Engineer: The binder covers a patch of helix and flanking loops on a PAS domain-containing protein from Sphingomonadales.

The target sequence is: MRPTEPLPLHHSWPLHDLHQHLASATLDDHTARDDEALAERGLGLWHCDLGDNSLSWTSGVYDLFGIERDMVVPRDLAVSLYAPDSREAMERLRAYAIRHRRGFTLDVEIRPLDGGDCTMRLITAPILKGAQVIALHGVKQFLPRGSAASRGLDPTIFVLP

The starting minibinder, 63 residues long, is: SERRAKEGLSVRDVIKLLRPFLRRARGTPSAEAAEAQAADVARWLFPEELTDEEIAEIIRELR

Computed backbone of the complex, before any changes:
């Protein structure tokens, strides 16, 4: 199958729409701070410092990638576990989002080396210092096969204003 | 409990990750696909350190 390049506007959104794009935008403060509760829901929070690409993950993200929770994970290792077409799409959309200071949402396939292949919803928002994006953060969500929710991010459905 | 990546992986570290993956696939219908994935992982991690030929040699040794 020839990969269809996602159009940046179809997958990206302005920052004022952030809470609309967090599928469980009703996550209360207690749940968002409870690592085990997030992981039980198939959710993880993540942060990437753009100065050195260092990653910080909650347990749900480790679970998605099949990586031991004490391992220090370089970004390049994490990206290597994306299926190649998903990796390419993610890197292009990430670069667009950084350049234009936008958030984005993308459903990707990941291929952990423990054989736990799955679809993951990647929700990303930039962190700004002045006009500069200095970090990215957001949510990584396990999507069960065949779930209606796992199909909610069709590129044509979420064209942002 | 956030965990930050502070160091990159060496080629030796990656070999340790790839060996059990390739051994599980050996002798199964998935063996060729597993080798392709392992090569892709190595190329992504070491684009300037390893040539295609070096990656192929590593994969052959891990079979």
């Amino acid at each position: 199958m020839r990969p269809t390049e996602p159009l940046p506007l179809h997958h990206s959104w302005p920052l004022h729409d952030l809470h609309q794009h967090l599928a469980s935008a009703t996550l209360d403060d207690h749940t968002a701070r409870d690592d085990e509760a997030l992981a039980e829901r198939g959710l993880g929070l993540w942060h990437c410092d753009l100065g050195d690409n260092s990653l910080s993950w909650t347990s749900g993200v480790y679970d998605l990638f099949g990586i031991e929770r004490d391992m220090v994970v370089p970004r390049d290792l994490a990206v290597s576990l994306y299926a190649p077409d998903s990796r390419e799409a993610m890197e292009r959309l990430r670069a667009y989002a950084i350049r234009h200071r936008r958030g984005f949402t993308l459903d990707v396939e990941i291929r952990p080396l423990d054989g736990g292949d799955c679809t993951m919803r990647l929700i990303t928002a930039p962190i700004l210092k002045g006009a500069q994006v200095i970090a990215l953060h957001g949510v990584k969500q396990f999507l069960p096969r065949g779930s209606a929710a796992s199909r909610g991010l069709d590129p044509t459905i979420f064209v942002l204003p | 409990s956030e965990r930050r990546a502070k160091e990159g992986l060496s080629v030796r570290d990656v070999i340790k990750l790839l060996r059990p993956f390739l051994r599980r696939a050996r002798g199964t219908p998935s063996a060729e696909a597993a080798e392709a994935q392992a090569a892709d992982v190595a190329r992504w991690l070491f684009p300037e350190e390893l040539t295609d030929e070096e990656i192929a040699e590593i994969i052959r040794e891990l079979r």

How do they meet?

Analyst: Every structure and effect on binding here is computed rather than measured. The binder's opening loop lies along the target, its first helix touches target L77 and L113, and its second sits against target D76, S80, R87 and R111.

Engineer: Do R3N, E32P and W44Y together hurt or help binding?

Analyst: They are predicted to help, and this mutant becomes the current lead. In helix 2, Y44 still meets target D76, V79, S80 and R87, without tryptophan's E91 contact or hydrogen bond to D76. Loop residue 3 lets go of target W57, Y62, R69 and D70, while position 32 in helix 2 has no lasting contact either way. The binder shifts, bringing its L18 against target L113. No single edit can take the credit.

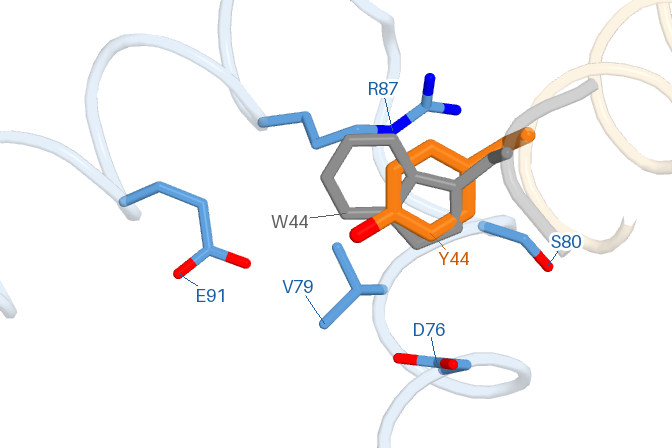
W44Y beside target D76, V79, S80, R87 and E91, with the old side chain gray, the new one orange and target residues blue. Dashes in these pictures mark polar contacts in a single prediction; the discussion ignores those that don't recur across predictions.

Engineer: Up, down or flat: how does F21R affect binding?

Analyst: Flat, by prediction, so the lead stays. This helix 1 residue trades target L113 for G115. Binder L18 and R24 also leave L113, while binder L9 and L17 gain target M71, so the changes may cancel.

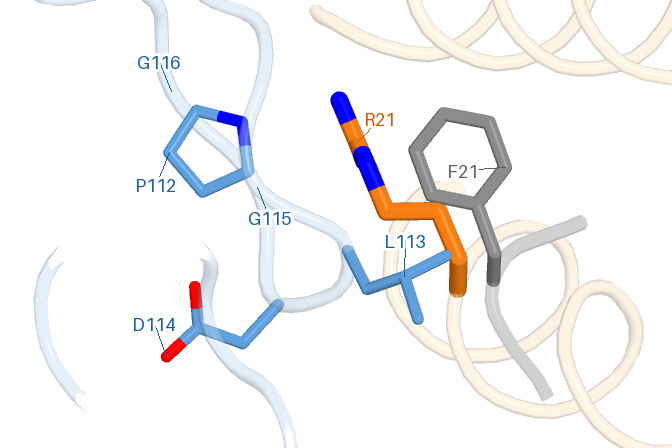
F21R beside the target loop from P112 to G116.

Engineer: Does binding survive L9N, D40E and L45F intact?

Analyst: No, predicted binding weakens sharply, and the binder cannot be reliably placed. In the lead, loop residue L9 rests on target P74 and L77. In helix 2, D40 forms a salt bridge with target R87, and L45 covers target D76, L77 and S80. Polarity at 9, extra length at 40 or bulk at 45 could each spoil the fit.

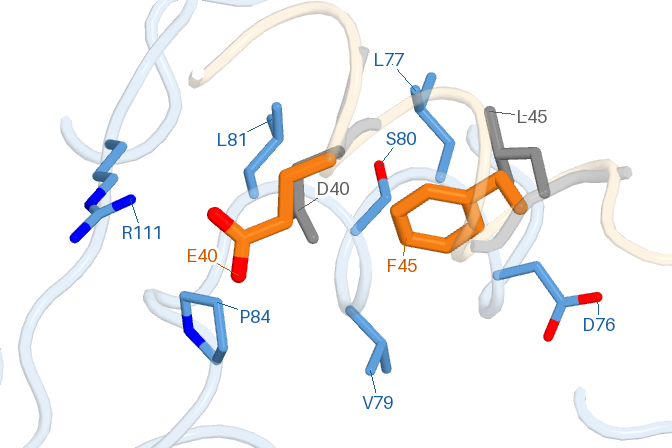
L45F and D40E laid onto the earlier pose, near target D76, L77, S80, P84 and R111.

Engineer: Is N3D expected to increase affinity?

Analyst: Yes, an increase is expected, and the edit is carried forward. Neither loop residue holds on to the target, so the contacts don't explain the gain.

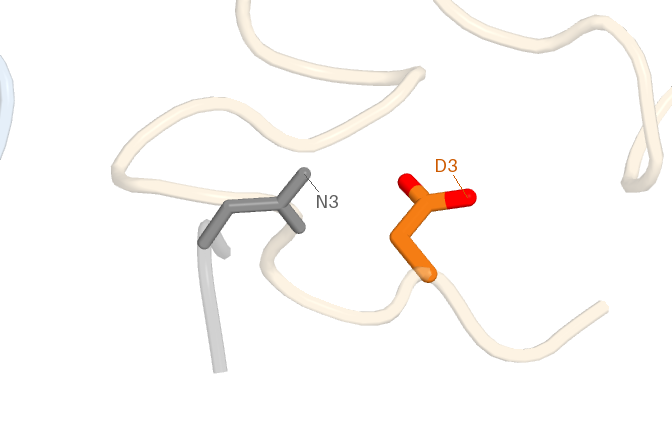
N3D, with the old binder laid onto the new pose and no target residue close enough to draw.

Engineer: Do L9M and L17F hurt or help?

Analyst: They hurt predicted binding and are dropped. M9 keeps leucine's contacts with target M71, P74 and L77, and F17 in helix 1 reaches beyond target L77 to M71 and L113. However, binder D40 loses its salt bridge and binder R24 its hydrogen bond to the target L113 backbone. Larger side chains may gain packing at the expense of polar contacts elsewhere.

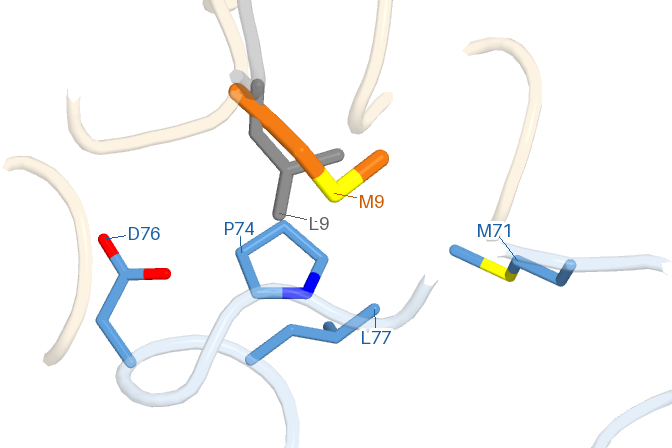
L9M beside target M71, P74, D76 and L77.

Engineer: Up, down or flat for K6L, F21S and R24K?

Analyst: Far down in the prediction, with a shifted pose. Loop residue 6, previously free, only grazes target P74 and D76. Serine retains little of F21's packing on target L113, and K24 bonds to the backbone of target D114 instead of L113. Losing a large side chain at 21 is one plausible cause.

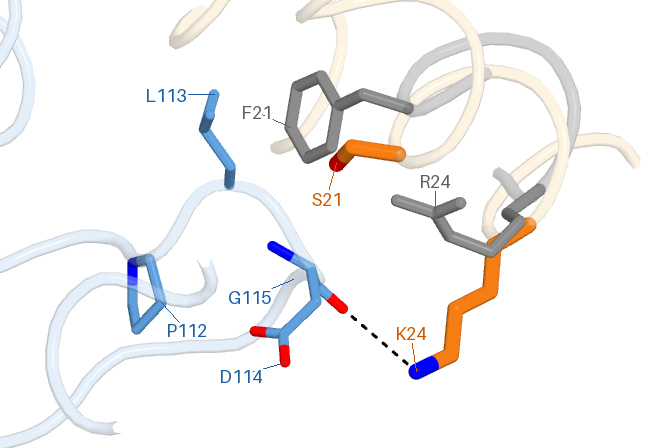
F21S and R24K beside target P112, L113, D114 and G115.

Engineer: Does binding survive Y44D intact?

Analyst: No, modelled binding falls steeply, leaving no dependable pose. Tyrosine spans target D76, V79, S80 and R87. Aspartate is probably too short to cover that surface, and it brings negative charge near target D76.

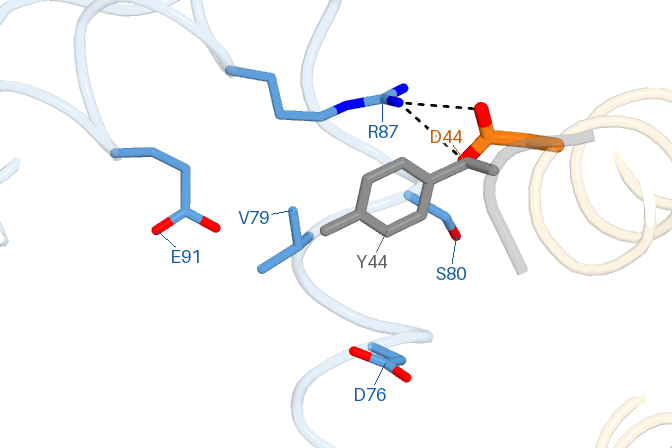
Y44D beside target D76, V79, S80, R87 and E91.

Engineer: Are F21V, R24N and L45D expected to increase affinity?

Analyst: No, a large decrease is expected, and the binder's placement becomes uncertain. Two side chains that reach target L113 are shortened, and a charge replaces the leucine against target D76 and L77. Either helix could be losing its grip.

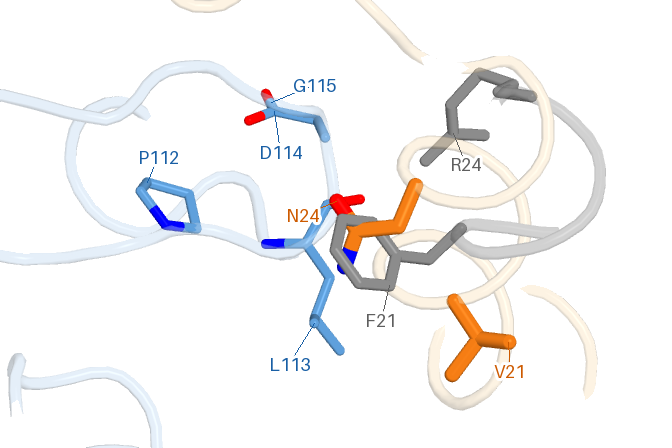
F21V and R24N laid onto the earlier pose, near target P112 through G115.

Engineer: Do Q37W and Y44N hurt or help?

Analyst: They hurt badly in the prediction, which gives no trustworthy arrangement. Q37 in helix 2 hydrogen-bonds to the target R111 backbone, which bulky tryptophan may fail to do. Asparagine removes the ring at 44, and Y44D suggests that could be costly by itself.

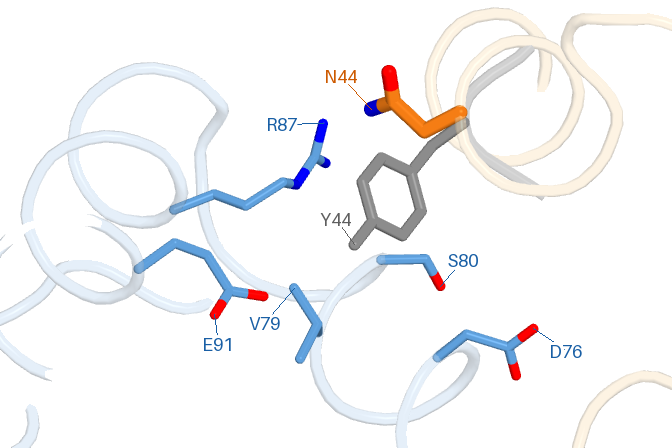
Y44N laid onto the earlier pose, near target D76, V79, S80, R87 and E91.

Engineer: Is binding up, down or flat with E7A and L9S?

Analyst: Far down, as computed. Loop residue 7 goes from no lasting contact to brushing target D52. S9 keeps target P74 and gains a hydrogen bond to D76, but loses M71 and L77. The new bond seems a poor substitute for leucine's nonpolar packing, though the edits aren't separated.

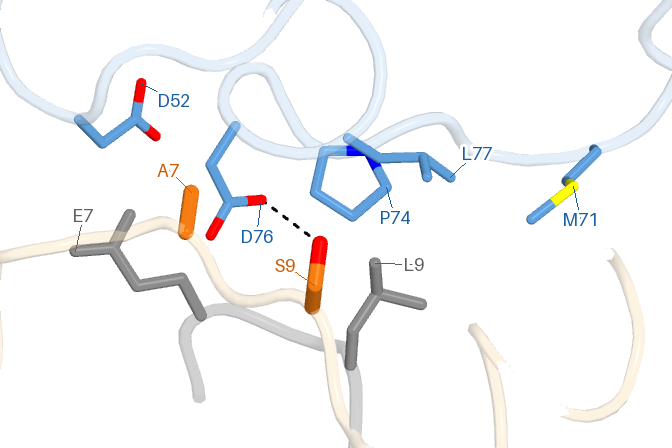
L9S and E7A with target D52, M71, P74, D76 and L77.

Engineer: Does binding survive L18S intact?

Analyst: No, it is predicted to weaken greatly, with no settled pose. L18 in helix 1 touches target L113, but the F21R mutant loses that contact harmlessly. The leucine may therefore matter more for holding the binder's own helices together.

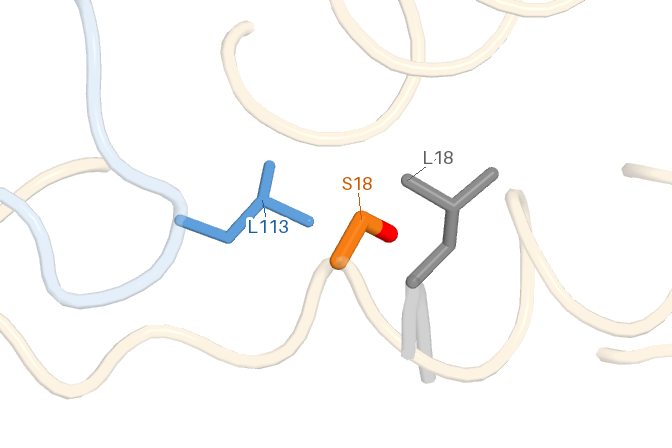
L18S laid onto the earlier pose, near target L113.

Engineer: Are E7S, F21R and S30E expected to raise affinity?

Analyst: Yes, a rise is expected, and this mutant becomes the current lead. Unlike glutamate, S7 nestles against target P74 and hydrogen-bonds to D76 through both backbone and side chain. Residue 21 again moves from target L113 to G115, and position 30 in helix 2 stays off the interface. Since F21R alone is flat, the serine is an attractive explanation, but it isn't isolated.

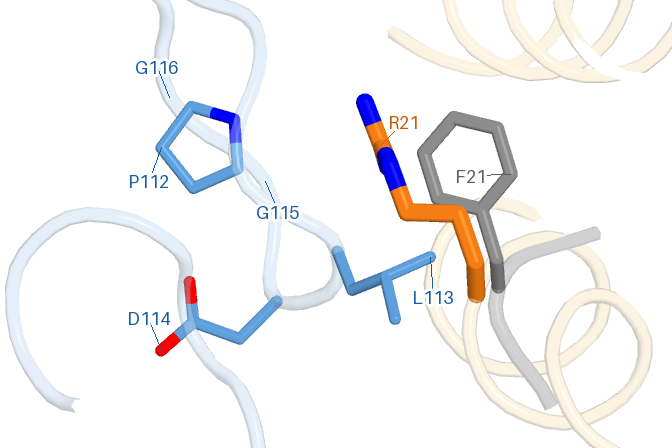
F21R with target P112, L113, D114, G115 and G116.

Engineer: Do A5Y, R24H and D40Y hurt or help?

Analyst: They hurt predicted binding severely, and no clear pose emerges. In the lead, loop residue A5 skims target D76, R24 bonds to the target L113 backbone, and D40 pairs with target R87. Tyrosine cannot supply that salt bridge and histidine lacks arginine's reach, so several causes are possible.

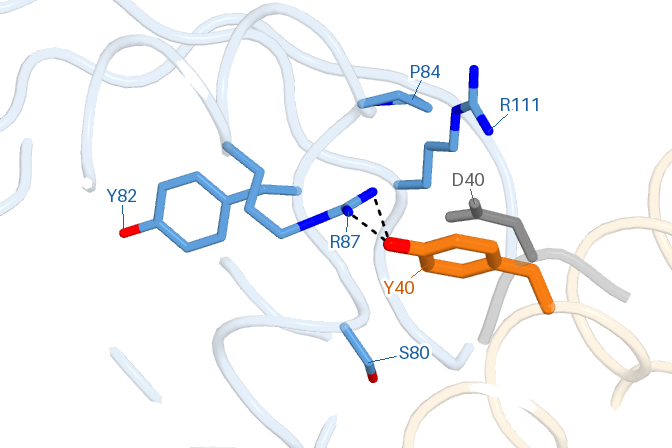
D40Y beside target S80, Y82, P84, R87 and R111.

Engineer: Up, down or flat for R21F?

Analyst: Down, by prediction, so arginine stays. Phenylalanine leaves target G115 for L113, and binder L18 regains that leucine too, but binder S7 loses its side-chain hydrogen bond to target D76. The two residues tie earlier, so arginine's advantage seems to depend on the accompanying edits, perhaps E7S.

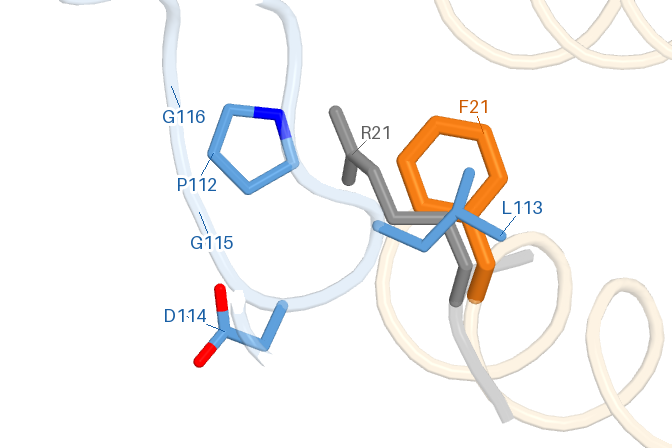
R21F beside the target loop from P112 to G116.

Engineer: Does binding survive S7K, D40E and L45K intact?

Analyst: No, computed binding is far weaker, with no reliable placement. The edits replace the serine bonded to target D76, lengthen the partner of target R87, and put a charge against nonpolar target L77. Any of them could contribute.

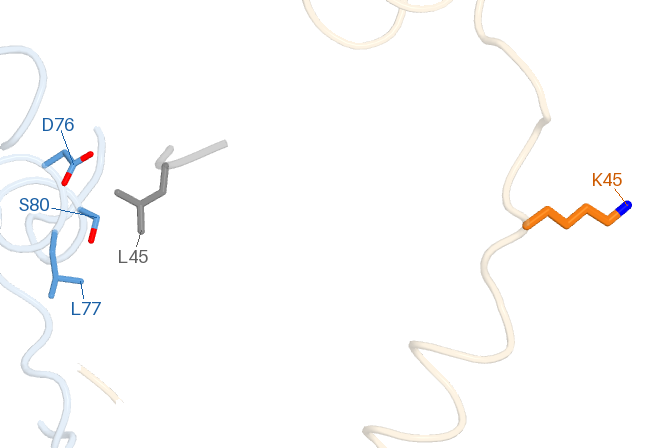
L45K laid onto the earlier pose, near target D76, L77 and S80.

Engineer: Are D3R and A42L expected to increase affinity?

Analyst: Yes, an increase is expected, and both join the current lead. Neither loop position 3 nor position 42 in helix 2 steadily touches the target, before or after. Leucine might stabilize the binder itself, but the contacts offer no explanation.

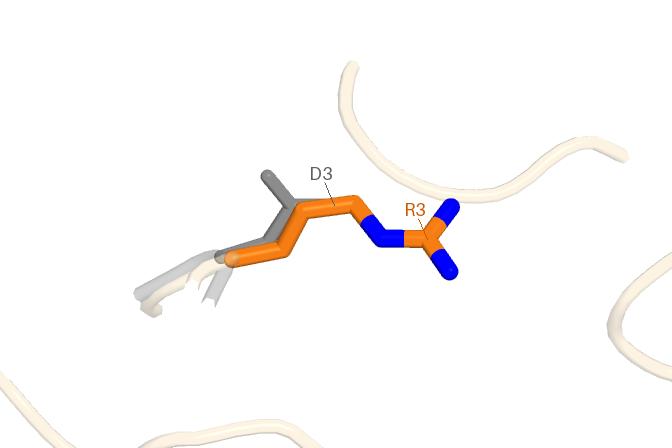
D3R, with no target residue close enough to draw.

Engineer: Do K6R and Q37H hurt or help?

Analyst: Neither, in the prediction, so the lead stands. Residue 6 still only grazes target D76. H37 keeps glutamine's packing and hydrogen bond at target R111, which may be enough, although the bond to target P112 goes, as does binder V41's contact with target S80.

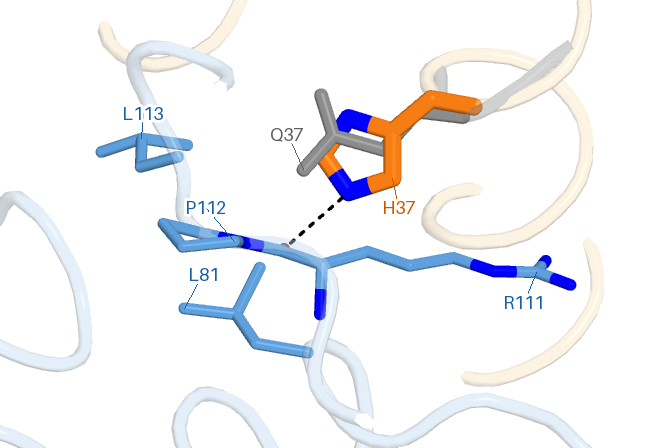
Q37H beside target L81, R111, P112 and L113.

Engineer: Up, down or flat for V41M?

Analyst: Flat, as modelled, and valine stays. In helix 2, methionine keeps target S80 and adds L81, while binder R21 loses target D114 and binder Q37 its bond to target P112. The gain and losses appear to balance.

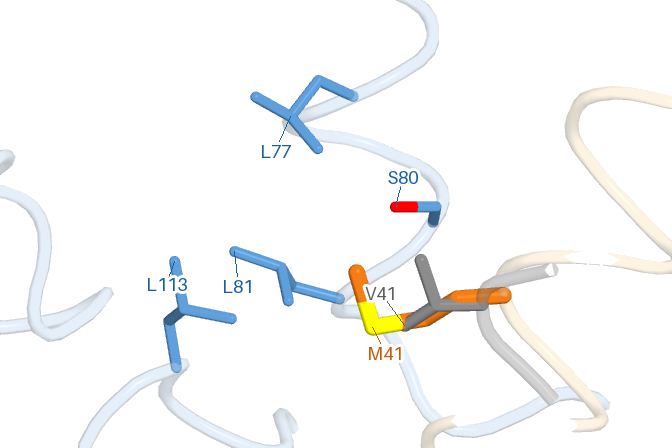
V41M beside target L77, S80, L81 and L113.

Engineer: Does binding survive R21N and Q37R intact?

Analyst: No, it is predicted to weaken. N21 exchanges packing on target D114 and G115 for bonds to the G66 and L113 backbones. R37 keeps glutamine's bonds and adds one to target G116, plus a salt bridge with D117. But the binder shifts: its S7 loses target P74 and the backbone bond to D76, and its L9 loses target L77. The new contacts seem to cost the opening loop its seating.

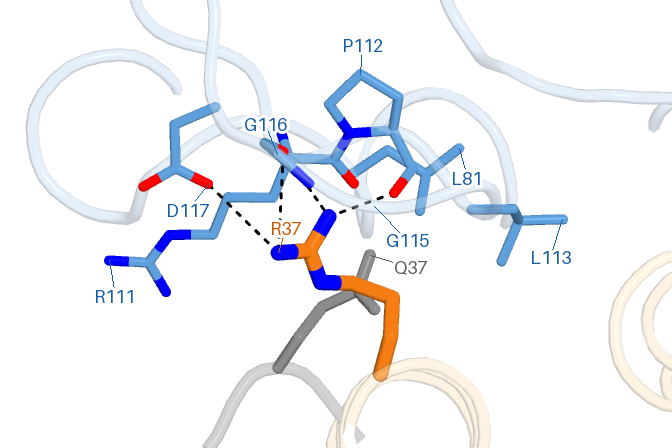
Q37R beside target R111, P112, L113, G116 and D117.

Engineer: Which design comes out best overall?

Analyst: The lead that gains D3R and A42L, which is predicted to bind far better than the start. It carries E7S, F21R, S30E, E32P, A42L and W44Y, with position 3 back to arginine, and its modelled interface is confident.

Its sequence is: SERRAKSGLSVRDVIKLLRPRLRRARGTPEAPAAEAQAADVLRYLFPEELTDEEIAEIIRELR

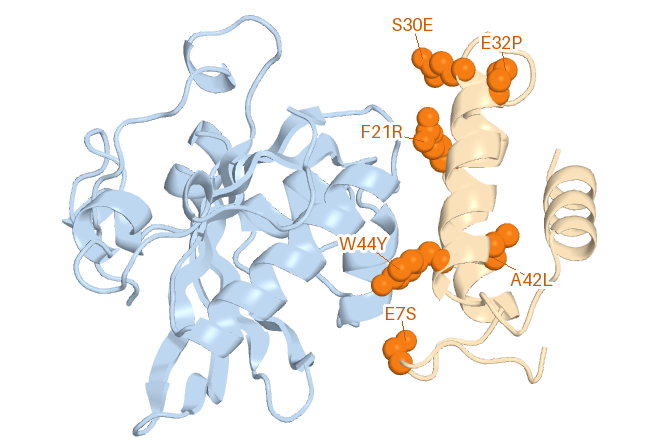
The whole final complex, with the target pale blue, the binder pale orange and side chains that differ from the start as orange spheres.

Engineer: So what does this target want from a binder?

Analyst: Along the target's helical face, the predictions favor an aromatic ring at binder position 44 over target V79 and S80, leucine at 45 against target L77, and aspartate at 40 facing target R87. The evidence for 40 and 45 comes only from combined edits. In the binder's opening loop, they favor a small hydrogen-bonding residue at 7 for target D76, and leucine at 9 for target P74 and L77.

Around the target loop from R111 to G115, they favor backbone hydrogen bonds from binder R24 and Q37, with arginine at 21 in the final setting and leucines retained at 17 and 18. They disfavor small polar residues at 9, 18 and 44, and probably charge at 45. Extra contacts bring no predicted benefit in the mutants where a larger side chain at 17, 37 or 41 comes with lost contacts elsewhere.